Our starting design is a minibinder of 82 residues, modelled against a PemK/MazF family toxin from a type II toxin-antitoxin system of Alicyclobacillaceae. The structures and binding outcomes here are all computational predictions, not measurements made in a laboratory.

Target sequence: MSLTNLIQSSMYDTREFAFGSVWTITDELVGIPDADRDGSRVIHPIRVVLVVSNNQTNADPLTPIISIAPLSHRVGCIAYGDVPLSPDRDGVRTKSIVRTRLIQPALKADLLKHVATISEDACEEVLLMIEEFFGLELPEE

Starting design: SSELERRLDEAIDILQSSPERVREEAEGLVAFLARYFSDNGVKEEDYQPFLDVLLDPNASDREIERARDNLLDWVEFPAETQ

Folding the sequences together gives this model.
């Protein structure tokens, strides 16, 4: 698919790709580098991901690409940078973690179904972990 | 919204609870999940060994936890993938 076709698809996509929205995507499109490298990963039809790009980018009809972070239900395997989510607070189907260290590009057109929007508190935690990952510090007020 | 989705959410809740609750609910859980996976085109070889662990009276807590984590890998199907 050419870049021109991707931009045209994005221009006609009426869906809202908000920061903090959880979507399904074809699992094969999501990179899990260590498991992918040695072939140990079982590819499922679907994986859930969190949109983590800013809303100006997400809403721009001329921008077909956003950033995502995958979710994992293996909540006993929390590493630094992981953000826990709960069904009651965040509307996710399973107790989950957001793997912010696995932030990666995705096409808007590849997102299938919006399934949740996480809480404001979880969004703030995700943003903090992403800022730390990229070495960003905000001025104190 | 559907009765199927409500039953799926209940199954997920049980899977993510304590190993004791998983064992207690194992027969109903396994019956539902086996049908759910089959109806959604998941091959028996991918789910049945883990369902068998949930029903094994000799399975340890660690074995139950590993089995449920593997089953949850397949539960993430949206209903529309049918």
């Amino acid at each position: 698919m050419s870049l021109t076709n991707l931009i045209q698809s994005s221009m006609y996509d009426t869906r809202e790709f908000a920061f903090g929205s959880v979507w399904t995507i074809t699992d094969e499109l999501v990179g899990i580098p260590d498991a992918d490298r040695d072939g140990s990963r079982v590819i499922h039809p679907i994986r859930v991901v969190l949109v983590v790009s800013n809303n100006q980018t997400n809403a721009d009809p001329l921008t077909p690409i956003i950033s995502i972070a995958p979710l994992s239900h293996r909540v006993g395997c929390i590493a630094y940078g992981d953000v826990p989510l709960s069904p009651d607070r965040d509307g996710v189907r399973t107790k989950s973690i957001v793997r912010t260290r696995l932030i990666q590009p995705a096409l808007k057109a590849d997102l299938l179904k919006h399934v949740a929007t996480i809480s404001e508190d979880a969004c703030e935690e995700v943003l903090l972990m992403i800022e730390e990952f990229f070495g960003l510090e905000l001025p104190e007020e | 919204s559907s009765e199927l989705e409500r039953r799926l959410d209940e199954a997920i809740d049980i899977l993510q609870s304590s190993p004791e609750r998983v064992r207690e609910e194992a027969e109903g859980l396994v019956a539902f999940l086996a049908r759910y996976f089959s109806d959604n085109g998941v091959k028996e070889e991918d789910y049945q060994p883990f369902l068998d662990v949930l029903l094994d009276p000799n399975a340890s807590d660690r074995e139950i936890e590993r089995a449920r984590d593997n089953l949850l890998d397949w539960v993430e199907f949206p209903a529309e993938t049918q």

The binder rests on the target through its first and fourth helices. On helix 1, Glu5 and Asp9 form salt bridges with the target's Arg93, while Leu8 and Ile12 lie against that same arginine. The binder's Gln16 reaches along the target loop to Thr94 and Lys95.

On helix 4, the binder's Leu72, Asp73 and Trp74 together meet the target's His44, Pro45, His73 and Arg74, and its Glu76 hydrogen-bonds to the target's Thr94. Each candidate carries substitutions in the binder and is compared with the baseline, the best design so far.

## Candidate 1: E76D

E76D ranks about level with the baseline, which stays. The shorter acid gives up its hydrogen bond to the target's Thr94 and lies against Ile46. The binder's Gln16 also loses touch with Thr94, while its Glu80 gains contacts with the target's Thr24 and Ile46. The gains and losses may simply cancel.

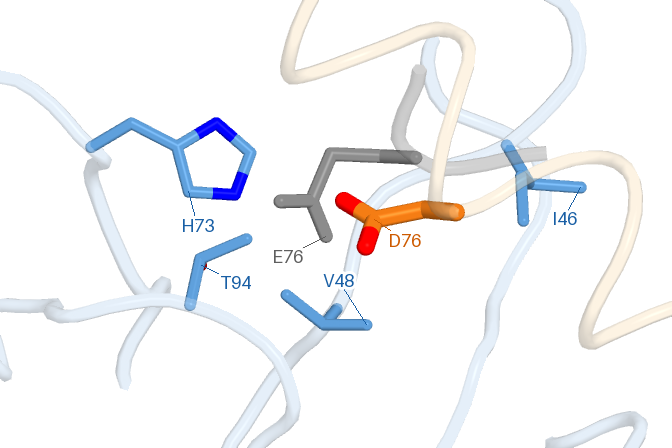
E76D near Ile46, Val48, His73 and Thr94, with the old side chain gray, the new one orange and target residues blue. Throughout, dashed lines are the polar contacts of just the one model drawn; the text counts only contacts that most of the models share.

## Candidate 2: R21A and E76D

R21A with E76D is strongly disfavored by the calculation, which cannot place the binder reliably. Since E76D alone was neutral, suspicion falls on losing Arg21. That helix 2 residue has no lasting contact with the target, so the interface offers no explanation.

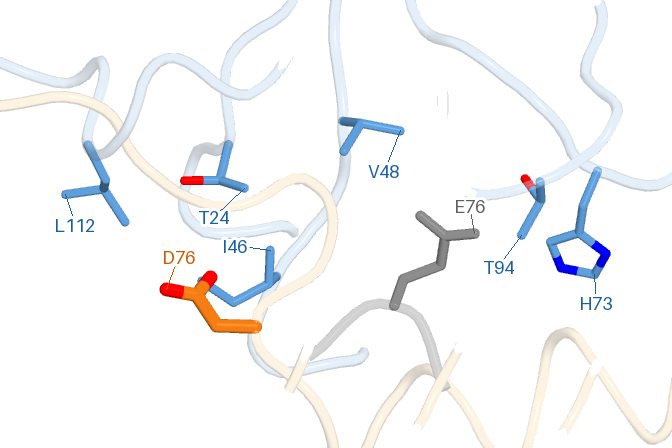
E76D, overlaid on the earlier pose, near target Ile46, Val48, His73 and Thr94.

## Candidate 3: D73E and E76F

Together, D73E and E76F rank far worse, and the binding position becomes uncertain. The binder's Asp73 hydrogen-bonds to the target's His44 and His73 and pairs with Arg74. A longer acid might misalign that network, or phenylalanine might be too bulky beside the target's Thr94.

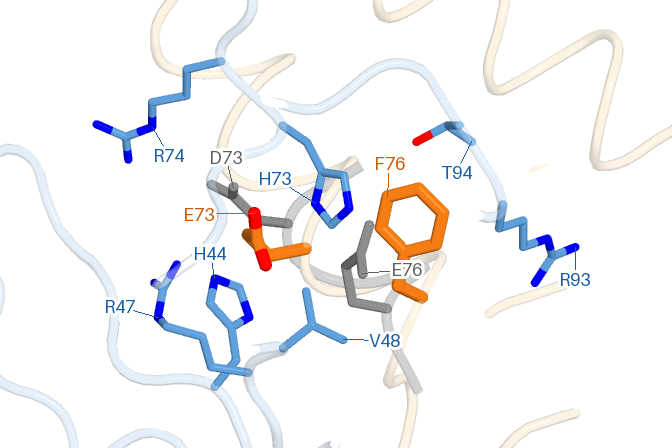
D73E and E76F among target His44, His73, Arg74 and Thr94.

## Candidate 4: Q16D and F77Y

With Q16D and F77Y, we expect a weaker binder, and no dependable placement emerges. The binder's Gln16 hydrogen-bonds to the backbone of target Lys95, which aspartate may be too short to reach. Phe77, on helix 4, only grazes the target's Pro45.

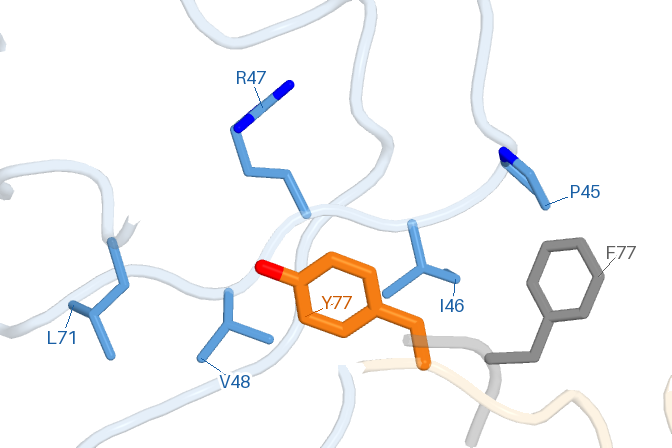
F77Y beside target Pro45, Ile46 and Val48.

## Candidate 5: Q16R and D69E

Q16R plus D69E ranks much worse, leaving the complex poorly defined. Arginine brings a positive charge toward the target's Lys95, a possible source of repulsion. The binder's Asp69, on helix 4, only brushes the target's His73 and Arg74, but lengthening it could also contribute.

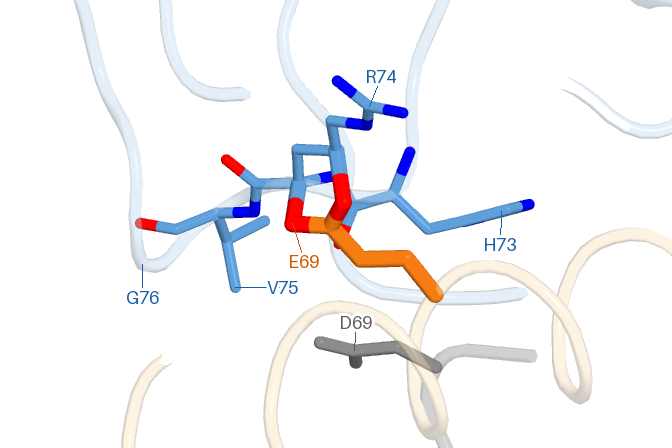
D69E near target His73, Arg74 and Val75.

## Candidate 6: Q16G

The calculation disfavors Q16G and finds no convincing arrangement for it. This time position 16 changes alone, so we can assign the loss to it. Glycine removes the side chain that meets the target's Thr94 and Lys95, and its flexibility may also loosen helix 1.

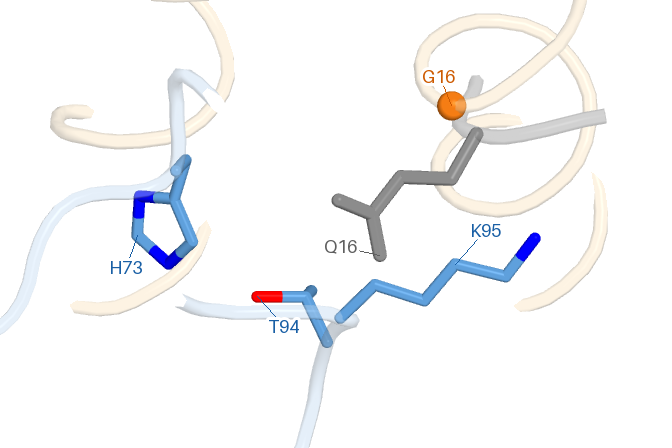
Q16G opposite target His73, Thr94 and Lys95.

## Candidate 7: Q16H and F77Y

Q16H with F77Y is expected to be a much weaker binder, again without a trustworthy placement. Histidine can hydrogen-bond, but its rigid ring may not reach the target's Lys95 backbone as glutamine does. We cannot separate that from the new hydroxyl near the target's Pro45.

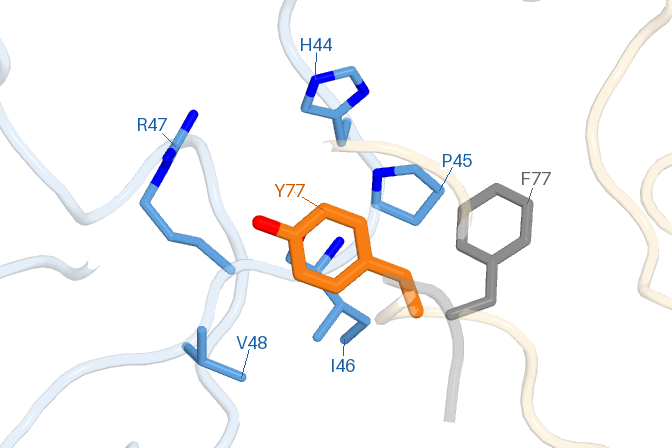
F77Y alongside target His44, Pro45 and Ile46.

## Candidate 8: E5Q and E76K

The pair E5Q and E76K ranks far below the baseline, and the model cannot settle on a complex. Glutamine removes the charge that pairs with the target's Arg93, while lysine reverses the charge beside Thr94. Either could be costly against such a basic loop.

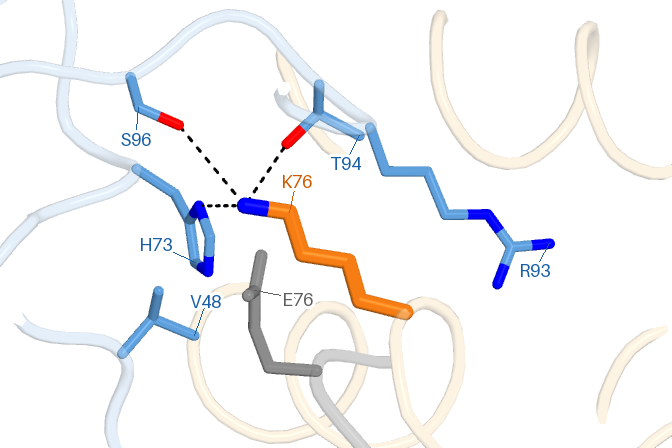
E76K near target His73, Arg93 and Thr94.

## Candidate 9: L8Y and P78M

L8Y and P78M rank worse, with the binder's placement in doubt. Leu8 lies against the target's Arg93, where a tyrosine ring may not fit. Pro78, on helix 4, makes no regular target contact, though replacing a proline could reshape the binder's backbone.

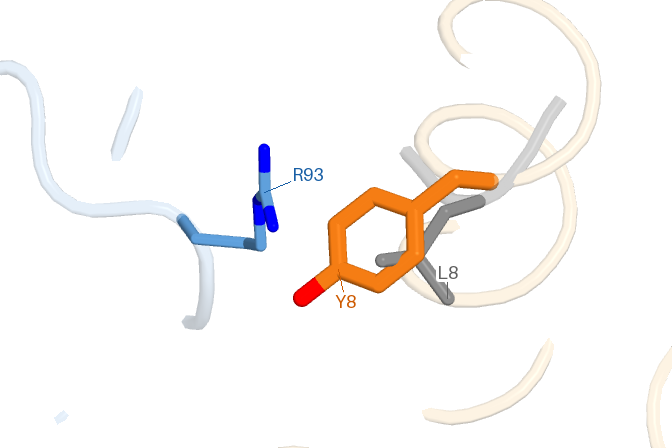
L8Y, overlaid on the earlier pose, beside target Arg93.

## Candidate 10: L8D and Q16W

The calculation heavily disfavors L8D with Q16W and yields no reliable complex. Aspartate complements the charge of the target's Arg93 but sacrifices leucine's nonpolar surface. Tryptophan, meanwhile, may crowd the target's Thr94 and Lys95.

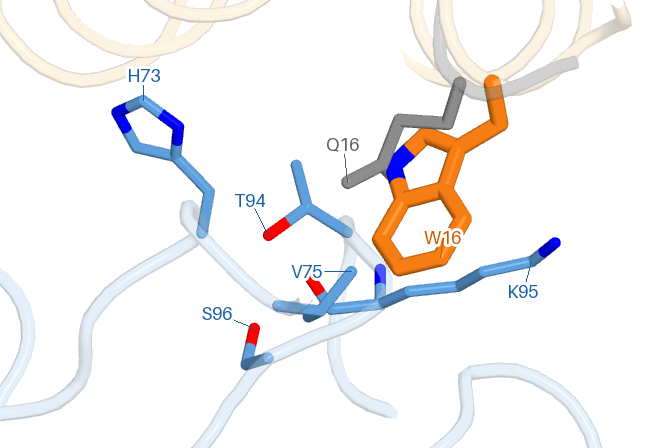
Q16W, overlaid on the earlier pose, near target Thr94, Lys95 and Ser96.

## Candidate 11: N70D and E80Y

N70D with E80Y ranks better and becomes the baseline. On helix 4, Asn70 only skimmed the target's Arg74, whereas Asp70 rests against its Val42 and hydrogen-bonds to His44.

The binder's Glu80 had no persistent contact. Tyr80 now lies across the target's Thr24, Ile46, Val48, Arg93 and Val115. It hydrogen-bonds to the Arg93 backbone and, through its own backbone, to Lys113. An aromatic ring with a polar tip plausibly suits this largely nonpolar patch, though the substitutions must share the credit. The binder's Glu76 also gains a hydrogen bond to target His73.

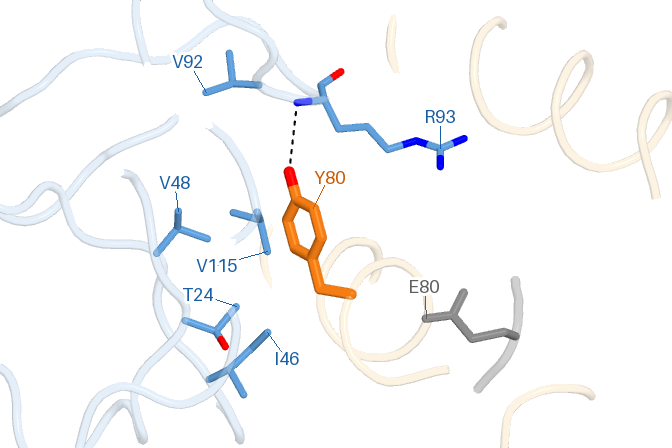
E80Y, with the old binder overlaid on the new pose, among target Thr24, Ile46, Val48, Arg93 and Val115.

## Candidate 12: F77P and A79V

F77P and A79V are expected to weaken binding greatly, and the fit becomes uncertain. The binder's Phe77 now sits against the target's Pro45 and Ile46; proline removes that ring and may distort helix 4. Valine adds bulk where Ala79 lightly touches the target's Arg93.

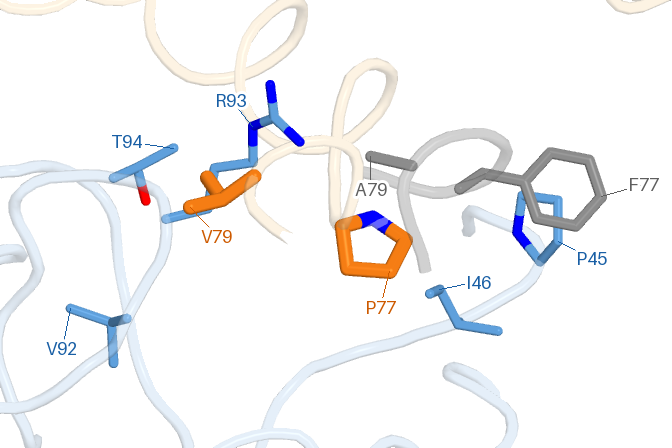
F77P and A79V, overlaid on the earlier pose, near target Pro45, Ile46 and Arg93.

## Candidate 13: D73N and E76I

D73N with E76I leaves the ranking essentially unchanged, so we keep the baseline. Asn73 retains contact with the target's His44 and the hydrogen bond to His73, but loses the salt bridge that Asp73 now makes with Arg47. Ile76 still touches target His73, without glutamate's hydrogen bonds.

The binder's Trp74 also loses a hydrogen bond to target His44, and Tyr80 parts from Ile46. The contacts do not explain why these losses cost so little, but neither acid appears essential here.

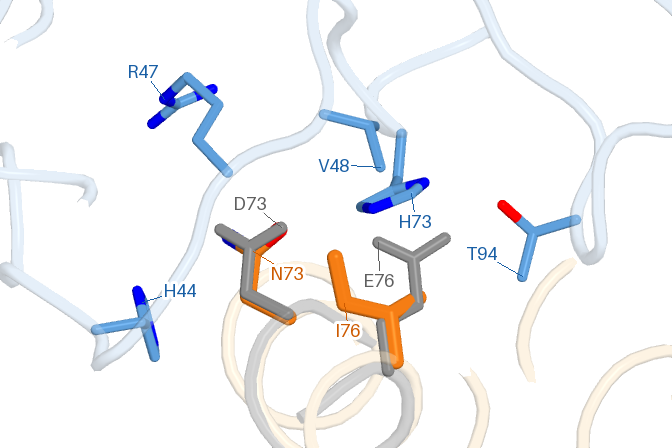
D73N and E76I among target His44, Arg47, His73 and Thr94.

## Candidate 14: D70N and L72F

D70N combined with L72F ranks far worse and cannot be positioned with confidence. Restoring asparagine may weaken the link to the target's His44, while phenylalanine may crowd its His73. The starting design had a defined placement with Asn70, which casts some suspicion on the larger ring.

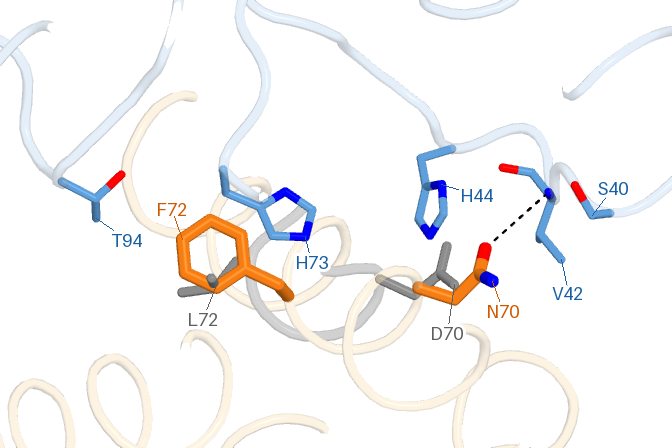
D70N and L72F near target Val42, His44 and His73.

## Candidate 15: E5F and L72K

E5F and L72K are sharply disfavored, with no clear binding position. Phenylalanine cannot form the salt bridge to the target's Arg93, and lysine puts a charge where leucine lay against its His73. Either change could be responsible.

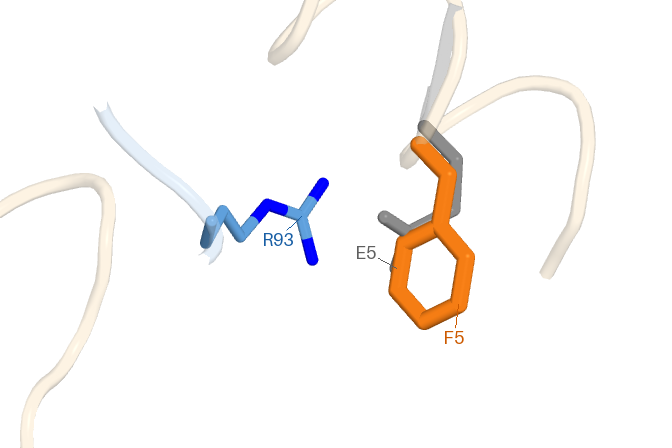
E5F, overlaid on the earlier pose, beside target Arg93.

## Candidate 16: F77Y

On its own, F77Y is favored by the calculation and is carried forward. Tyrosine rests on the target's Pro45 and Ile46 just as phenylalanine did, while the binder's Ile12 and Tyr80 lose contact with Arg93 and Ile46, respectively. These contacts do not account for the gain. The result does suggest that position 16 was the liability in candidates 4 and 7, although their baseline was different.

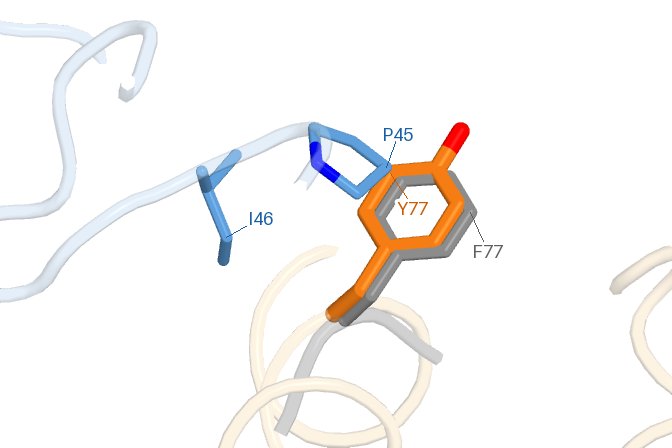
F77Y against target Pro45 and Ile46.

## Candidate 17: V42I and E76D

V42I with E76D is expected to be a much stronger binder and becomes the baseline. The binder's residue 42 sits in a loop, with no sustained target contact before or after. Asp76 keeps the hydrogen bond to target His73, drops the one to Thr94 and meets Val48. The binder's Ala79 and Thr81 settle against the target's Arg93 and Ile46, while Gln16 leaves Thr94.

A shorter acid may let helix 4 sit closer. Yet E76D was neutral in the starting design, so the gain may depend on Ile42 or on the substitutions adopted since.

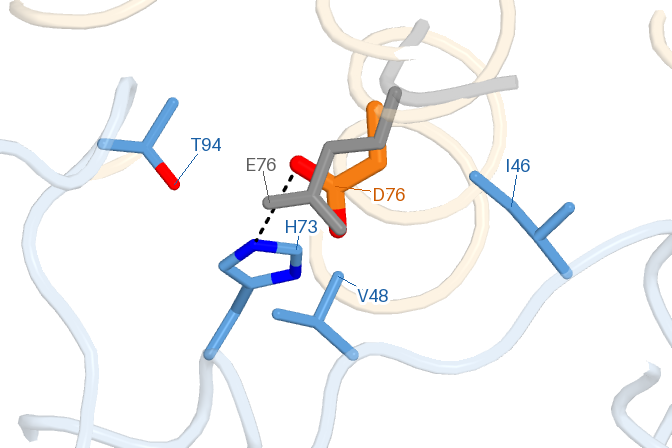
E76D among target Ile46, Val48, His73 and Thr94.

## What the target wants

The best design overall carries V42I, N70D, E76D, F77Y and E80Y. It ranks far better than the start, and its interface is predicted with confidence.

Final design: SSELERRLDEAIDILQSSPERVREEAEGLVAFLARYFSDNGIKEEDYQPFLDVLLDPNASDREIERARDDLLDWVDYPAYTQ

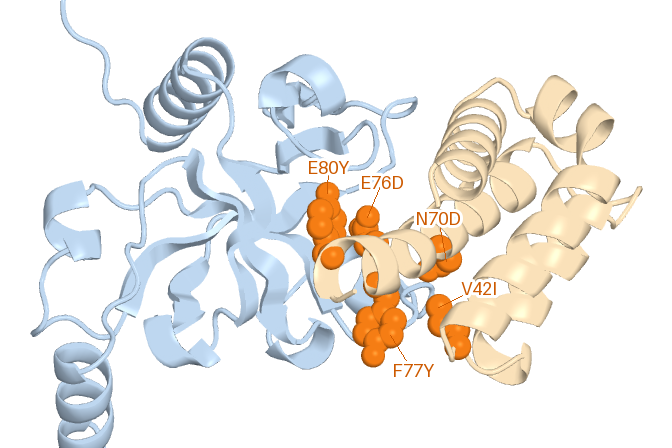
The final complex, with the target pale blue, the binder pale orange and side chains that differ from the start as orange spheres.

On helix 1, the predictions favor keeping acids at 5 and 9 and nonpolar side chains at 8 and 12, facing the target's Arg93 and Thr94. They also favor Gln16, which reaches the target's Lys95 backbone.

On helix 4, they favor Asp69 by the target's Arg74, Asp70 and Trp74 at its His44, and Leu72 against its His73. Position 73 appears to suit a short hydrogen-bonding side chain, and the best design has a short acid at 76. Tyrosines at 77 and 80 cover the largely nonpolar surface formed by the target's Pro45, Ile46, Val48 and Val115. Away from the interface, the predictions support keeping Arg21 and, tentatively, Ile42.

The calculations discourage replacing Gln16, removing the charge at 5, swapping out Leu8 or Leu72, adding positive charge near the target's basic loops, and putting proline at 77. Most of those warnings come from paired substitutions, so they are less certain than the case for Gln16.